Scientist: One tyrosine stands out on this target, a DUF5678 domain-containing protein from an unclassified Candidatus Altiarchaeales. It is an aromatic ring with a polar hydroxyl, close to both a helix and an exposed strand edge. What does a 94-residue minibinder need there? These are the starting sequences.
Target: MTEEFLYFKRHLSELEKRYGGEVIAISDKKVIAHGKDMNKVYEDARTIVGNKHIFVTEIPKEKELLIL
Starting binder: DEELEDKGVTVEINPFPPPKDANLIIAGPGYEIQIYKKDKKVTLYIYRKDKPPSPEQKARLKALGKEILREYKKTGDPEAIADKIRELLKIIEE

Modelled complex:
Amino acid sequence: MTEEFLYFKRHLSELEKRYGGEVIAISDKKVIAHGKDMNKVYEDARTIVGNKHIFVTEIPKEKELLIL
Amino acid sequence: DEELEDKGVTVEINPFPPPKDANLIIAGPGYEIQIYKKDKKVTLYIYRKDKPPSPEQKARLKALGKEILREYKKTGDPEAIADKIRELLKIIEE
Repeated sequence: MTEEFLYFKRHLSELEKRYGGEVIAISDKKVIAHGKDMNKVYEDARTIVGNKHIFVTEIPKEKELLIL
Repeated sequence: DEELEDKGVTVEINPFPPPKDANLIIAGPGYEIQIYKKDKKVTLYIYRKDKPPSPEQKARLKALGKEILREYKKTGDPEAIADKIRELLKIIEE
């Protein structure tokens, strides 16, 4: 699982620009599926890689916290 | 009184039925972890499909899972919890 988190960390800026507002699935050091629906993206990723490690996460368009 | 949300984290091990609409999924051979975030509450679902964890493993998973959820609730950033997720998986793989 460490490889998927390292990929995510290394490419975070690019992933936010490219997939902001979507869900991505990472396996084998690459984005293997993406879309608007978490369940669909996970199902697509599972179909592609079977029982391999899969990391699926929402990519927020805006993570800004209004601090009051 | 607006910061009384420390009770907004829950860990569930092998819940039935499995939930939908996760915000984050981590999966591999024989396991699946989901984080669900809604209405300032965060829930960690842990699935071990080949054998259920022991009571001692459950206690460790719940404690570490709550630490993970507190951080994820604050940051919304999966990378921020990566090291603790790895620790959690070590317990699952025992």

Colleague: That residue is target Tyr42. Around it lie Met38 and the strand from Ile54 to Glu58, with Met1, Phe5, Phe8 and Lys9 farther along. Binder strand 2 pairs with the target strand, while binder helix 3 covers Phe5 and its neighbors. The structures and the changes in binding are both a model's predictions; nobody has observed them.

Scientist: Take p.Leu24Ile+p.Arg86Met, one substitution in binder strand 2 and one in helix 3. How does it fare?

Colleague: This mutant is favored by the calculation, so both substitutions enter the current lead. Binder Ile24 still packs against target Phe55, as Leu24 did. Arg86 only brushed target Thr2, whereas Met86 packs on Thr2 and Phe5. A nonpolar side chain probably suits Phe5 better than a charged one, though the pair was not separated.

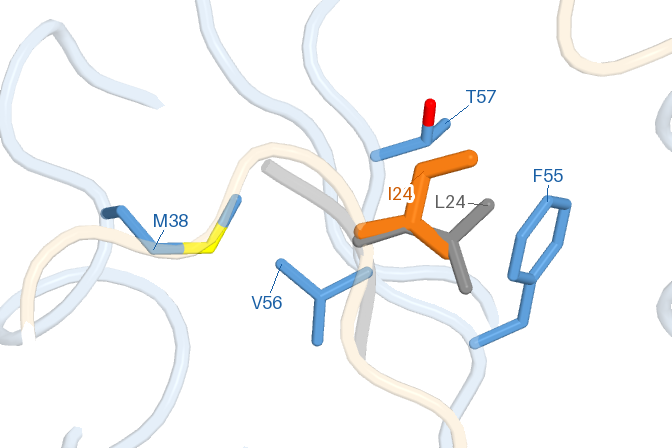
Close-up of p.Leu24Ile, with the old side chain in gray, the new one in orange and target Met38, Phe55, Val56 and Thr57 in blue. Here and below, any dashes link polar atoms that lie close in one sampled model; only those that persist from model to model count as bonds in the text.

Scientist: Next is p.Lys20Arg+p.Asp21Tyr+p.Ala27Ile+p.Leu89Ala. The first two are in the loop before strand 2, the third in that strand, the last in helix 3.

Colleague: It is expected to be a much weaker binder, and the current lead stays. In the lead, Lys20 grazes target Asn39, Asp21 sits near the like-charged Asp37, Ala27 packs on Tyr42 and shares a backbone hydrogen bond with Ile54, and Leu89 covers Met1. The model can't place the mutant reliably, so its contacts are unknown. Ala89 offers less nonpolar surface to Met1, which may contribute, but no single substitution can be blamed.

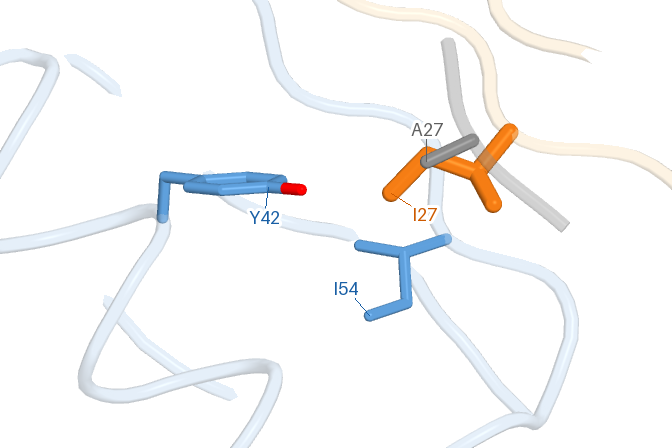
Close-up of p.Ala27Ile, with target Tyr42 and Ile54.

Scientist: What about p.Ala22Asp alone, in the same loop?

Colleague: That substitution is expected to hurt, and it is not kept. Both Ala22 and Asp22 touch target Met38 and Glu58 only lightly, so the contact list shows no difference. Putting a negative charge near Glu58 is a plausible reason.

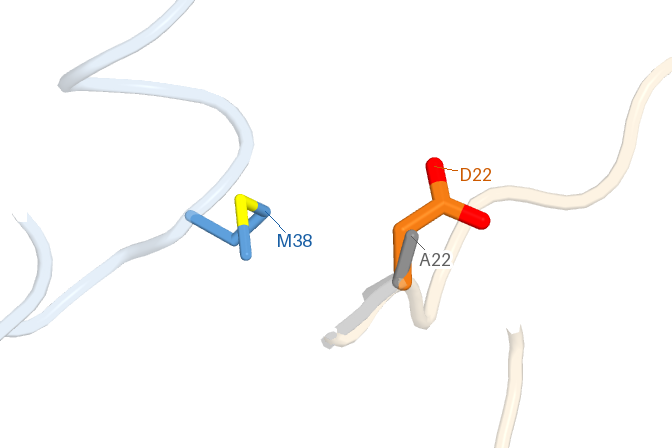
Close-up of p.Ala22Asp, with target Met38.

Scientist: And p.Asp21Thr+p.Gly28Trp? Gly28 is in strand 2, beside the target loop of Asn51, Lys52 and His53.

Colleague: Computed to be highly unfavorable; the lead is unchanged. Asp21 lies near target Asp37, and Gly28 lightly touches all three loop residues. No trustworthy pose emerges for the mutant. Tryptophan's bulk may be hard to fit where glycine was, but the pair leaves that unproven.

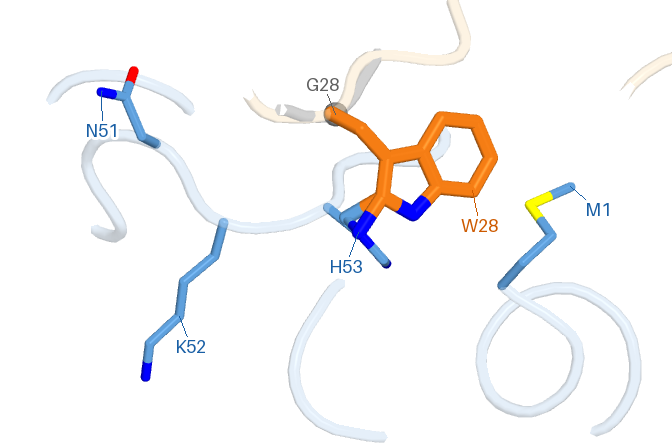
Close-up of p.Gly28Trp, with target Met1, Asn51, Lys52 and His53.

Scientist: Now p.Ile25Trp+p.Glu32Ser, in neighboring binder strands facing Tyr42.

Colleague: The calculation neither favors nor disfavors it, and the lead stays. Ile25 packs on target Met38, Tyr42 and Val56; Trp25 keeps the first two and the backbone hydrogen bond with Val56, but not the packing there. Glu32 both hydrogen-bonds to and packs on Tyr42, while Ser32 has no steady contact. Lys20 gains a backbone hydrogen bond to Asn39. These losses and gains may roughly cancel.

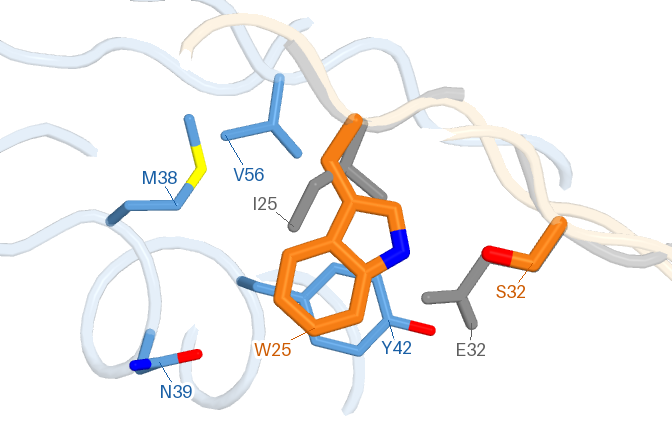
Close-up of p.Ile25Trp+p.Glu32Ser, with target Met38, Asn39, Tyr42 and Val56.

Scientist: How about p.Asn23His+p.Ala27Val+p.Gly28Ala+p.Glu79Lys? Three are in strand 2 and the last is in helix 3.

Colleague: It is strongly disfavored by the calculation and is dropped. His23 keeps Asn23's hydrogen bonds and packing with target Glu58, and Val27 keeps Ala27's contacts with Tyr42 and Ile54. Ala28 now packs on His53, but binder Tyr31 loses its hydrogen bond and packing there, and Glu32 loses its hydrogen bond to Tyr42. Glu79 packed on Lys9 and Leu12; Lys79 keeps only Leu12, perhaps because it and Lys9 are both positive. Which substitution costs most is unresolved.

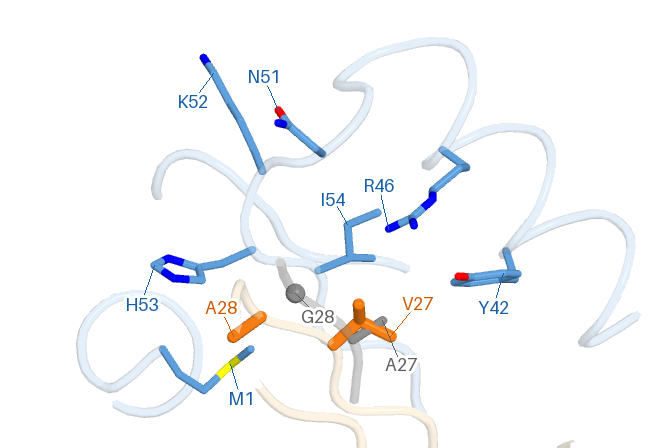
Close-up of p.Ala27Val+p.Gly28Ala, with target Met1, Tyr42, Arg46, Asn51, Lys52, His53 and Ile54.

Scientist: Back to position 25, with p.Ile25Gln on its own.

Colleague: This one is expected to be a far weaker binder, so Ile25 remains. Gln25 still packs on target Tyr42 and keeps the backbone hydrogen bond with Val56, but loses its packing on Met38 and Val56. Glu32 also loses its contacts with Tyr42, while Asp21 gains a backbone hydrogen bond to Asn39. A polar side chain is probably a poor match for Met38 and Val56.

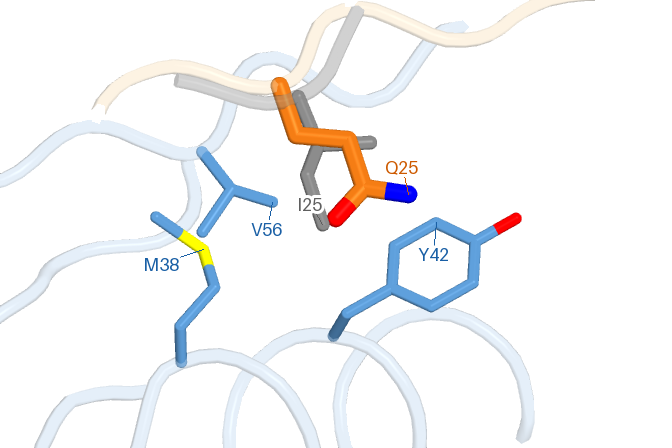
Close-up of p.Ile25Gln, with target Met38, Tyr42 and Val56.

Scientist: Then p.Ala22Ile+p.Asn23Pro+p.Ile25Leu+p.Pro29Asp, running from the loop through strand 2 and just beyond it.

Colleague: The mutant is expected to hurt badly, and the lead holds. There, Asn23 pairs with target Glu58 through backbone and other hydrogen bonds, Ile25 packs on Met38, Tyr42 and Val56, and Ala22 and Pro29 make only light contacts. The mutant's pose is too uncertain to compare. Proline limits backbone hydrogen bonding, so Pro23 is a reasonable suspect, but only that.

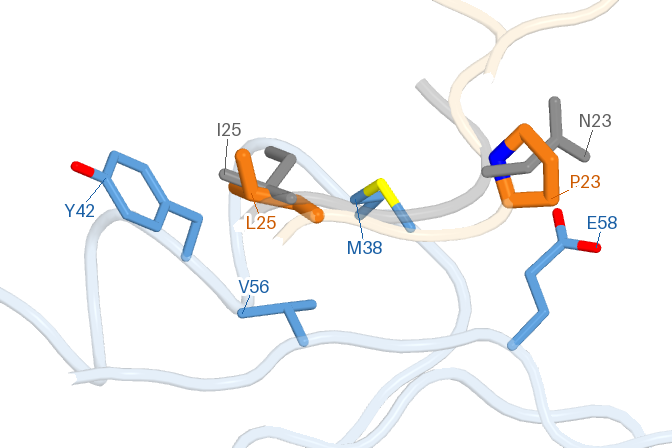
Close-up of p.Asn23Pro+p.Ile25Leu, with target Met38, Tyr42, Val56 and Glu58.

Scientist: Does p.Ile25Trp+p.Pro29Ser look any different?

Colleague: It is computed to be unfavorable, and neither substitution is adopted. Trp25 again keeps target Met38 and Tyr42 but not the packing on Val56. Pro29 lightly touches Asn51 and His53; Ser29 reaches only His53. Elsewhere, Ile24 loses Phe55 and Tyr31 loses His53. Trp25 came out level alongside Ser32, so it may not be the whole cause here; smaller, polar Ser29 could contribute.

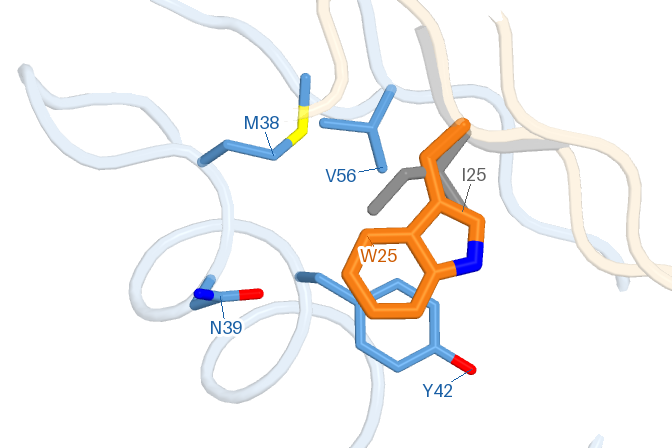
Close-up of p.Ile25Trp, with target Met38, Asn39, Tyr42 and Val56.

Scientist: In helix 3, what does p.Ile85Val do?

Colleague: It is expected to bind about as well as the current lead, which stays as it is. Ile85 packs on target Phe5, and so does Val85. Both are nonpolar, and the slightly smaller side chain seems to be enough.

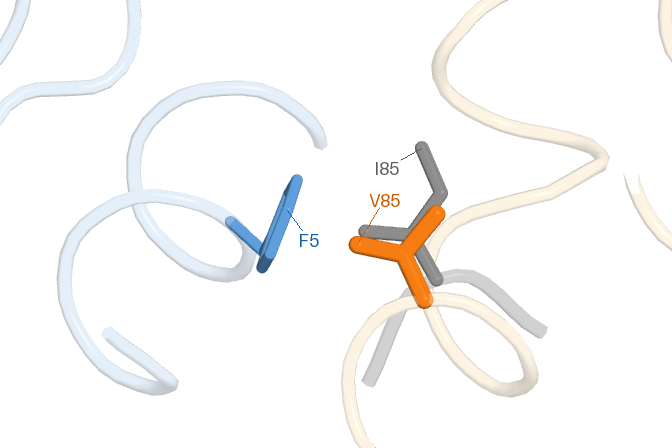
Close-up of p.Ile85Val, with target Phe5.

Scientist: And p.Ile26Leu+p.Ala27Arg+p.Pro29Thr+p.Pro78Gly, across strand 2, the next loop and the start of helix 3?

Colleague: The calculation disfavors it heavily, so none of the four is kept. In the lead, Ile26 packs on target Met1, Phe5 and Phe55, Ala27 on Tyr42, and Pro78 on Phe8. No dependable pose is available for the mutant. Gly78 has no side chain to cover Phe8, which may matter, but the four effects can't be untangled.

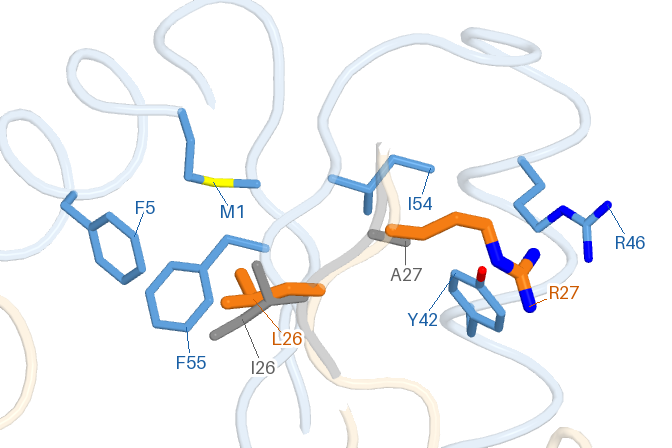
Close-up of p.Ile26Leu+p.Ala27Arg laid onto the earlier design's pose, with target Met1, Phe5, Tyr42, Arg46, Ile54 and Phe55.

Scientist: Next, p.Ala82Leu, also in helix 3.

Colleague: That substitution is expected to help, and Leu82 joins the current lead. Ala82 packed only on target Phe5; Leu82 reaches Phe5, Phe8, Lys9 and Phe55. A larger nonpolar side chain probably covers this aromatic patch better.

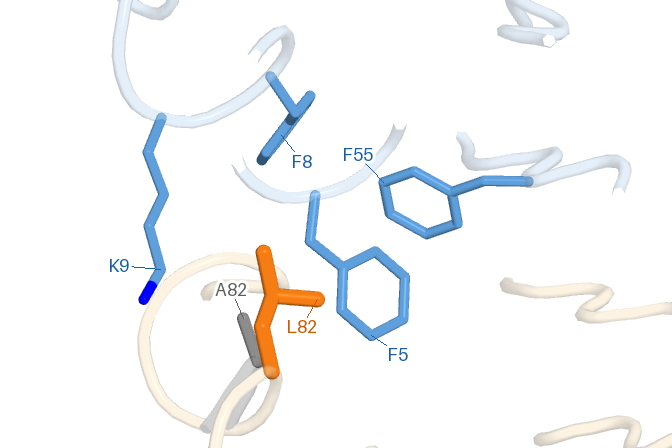
Close-up of p.Ala82Leu, with target Phe5, Phe8, Lys9 and Phe55.

Scientist: What of p.Glu79Ala, nearby in the same helix?

Colleague: No real change is computed, and Glu79 stays. Glu79 packs on target Lys9 and Leu12, while Ala79 packs on Phe8 instead. One set of modest contacts may simply replace another.

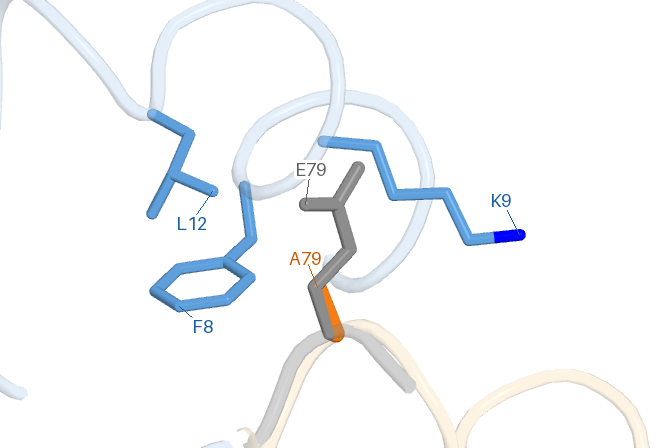
Close-up of p.Glu79Ala, with target Phe8, Lys9 and Leu12.

Scientist: Now that substitution with three others: p.Ile24Glu+p.Gly28Asn+p.Glu32Met+p.Glu79Ala.

Colleague: It is computed to be very unfavorable, and the lead is retained. Ile24 packs on target Phe55, Gly28 lightly touches the 51–53 loop, and Glu32 hydrogen-bonds to and packs on Tyr42. The mutant again lacks a reliable pose. Ala79 alone was neutral, so suspicion shifts to the other three or to the combination. Glu24 would put a charge where Ile24 meets an aromatic ring, a likely but unisolated problem.

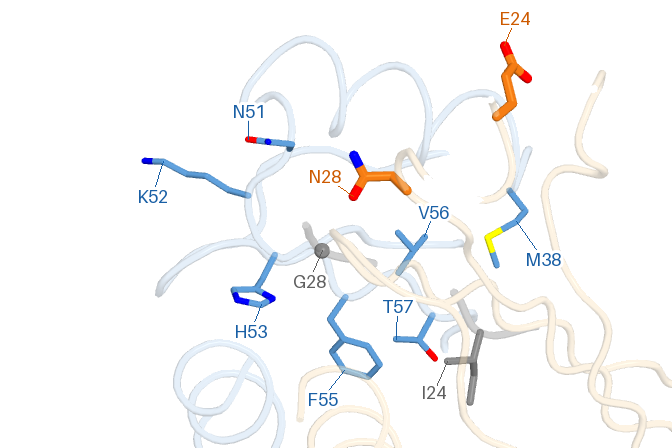
Close-up of p.Ile24Glu+p.Gly28Asn laid onto the earlier design's pose, with target Met38, Asn51, Lys52, His53, Phe55, Val56 and Thr57.

Scientist: How does p.Asp77Glu+p.Asp83Tyr do, just before and within helix 3?

Colleague: It is expected to be neither a stronger nor a weaker binder, and it isn't carried forward. Asp83 forms a salt bridge with target Lys9, which Tyr83 reduces to a light touch. Glu77 brushes Lys63, where Asp77 had no steady contact. Glu79 loses its packing on Lys9 and sits near the like-charged Glu16. The contacts alone would suggest a loss, so they don't explain the level result.

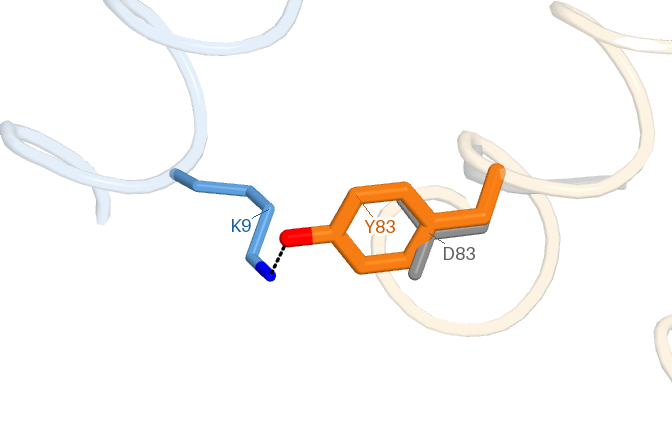
Close-up of p.Asp83Tyr, with target Lys9.

Scientist: Then p.Pro19Lys+p.Asp21Asn+p.Gln34Val+p.Asp77Glu, mostly at positions without steady contacts.

Colleague: The calculation favors this mutant, and all four substitutions enter the lead. Lys19 now packs on target Tyr42, and Asn21 lightly touches Met38; Val34 and Glu77 make no steady contact. Glu79 trades Lys9 for Phe8, while Ala27 and Glu32 lose their packing on Tyr42. Lysine's long side chain may help cover the tyrosine, but the gain belongs to the set.

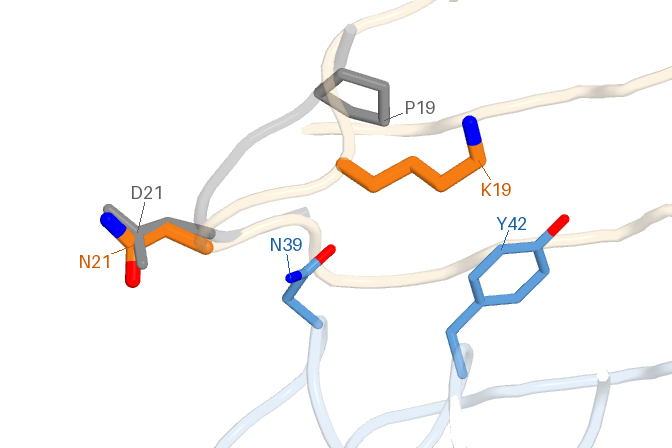
Close-up of p.Pro19Lys+p.Asp21Asn, with target Asn39 and Tyr42.

Scientist: And p.Ile25Phe+p.Ala27Gly, back in strand 2?

Colleague: This pair is expected to be a weaker binder, so the lead stands. Phe25 keeps target Tyr42 and Val56 and gains Ile54, but loses Met38. Both positions keep their backbone hydrogen bonds, with Val56 and Ile54. The bulkier ring may fit less well beside Met38, though Gly27 could share the blame.

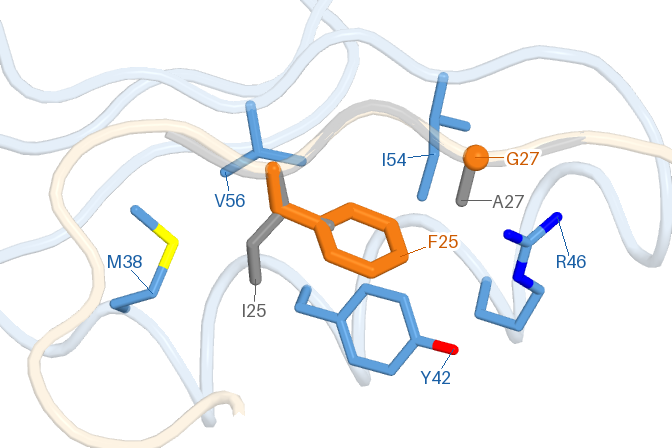
Close-up of p.Ile25Phe+p.Ala27Gly, with target Met38, Tyr42, Arg46, Ile54 and Val56.

Scientist: Which design comes out on top, then?

Colleague: The lead carrying p.Pro19Lys+p.Asp21Asn+p.Leu24Ile+p.Gln34Val+p.Asp77Glu+p.Ala82Leu+p.Arg86Met. It is predicted to bind far better than the start.
Best design: DEELEDKGVTVEINPFPPKKNANIIIAGPGYEIVIYKKDKKVTLYIYRKDKPPSPEQKARLKALGKEILREYKKTGEPEAILDKIMELLKIIEE

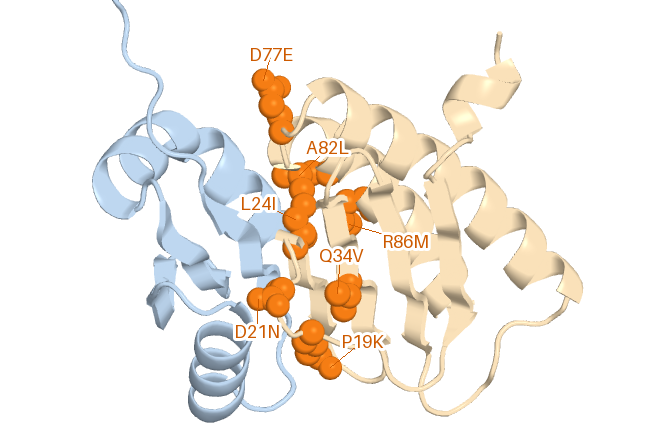
The whole final complex, with the target in pale blue, the binder in pale orange and the side chains that differ from the start as orange spheres.

Scientist: So what does this target want from a binder?

Colleague: The predictions favor two nonpolar surfaces joined by a paired strand. In helix 3, positions 82, 85, 86 and 89 face target Met1, Phe5 and their neighbors, and suit nonpolar side chains. Leu82 has the clearest support, since it was tested alone; Val85 does as well as Ile85. Met86 improved only together with Ile24, and Leu89 was never tested by itself.

In strand 2, position 25 wants a nonpolar side chain against Met38, Tyr42 and Val56. Glutamine alone is predicted to be costly there. Tryptophan was level in one pair and worse in another, and phenylalanine and leucine appeared only in losing combinations, so isoleucine is the safest choice. Ile24 and Ile26 cover Phe55, with Ile26 also on Met1 and Phe5.

Scientist: And the polar positions?

Colleague: Keep the backbone pairing of 23, 25 and 27 with the target strand, and be wary of proline at 23. Avoid a negative charge at 22, near Glu58. Lys19 beside Tyr42 looks promising, but only as part of a set. Glu32's hydrogen bond to Tyr42 and Asp83's salt bridge with Lys9 look useful, yet each was lost in a pair that came out level, so neither seems essential. Position 79 tolerates alanine. Every replacement of Gly28 came in a mutant predicted to be much worse, always with other substitutions, so leaving it alone is prudent rather than proven.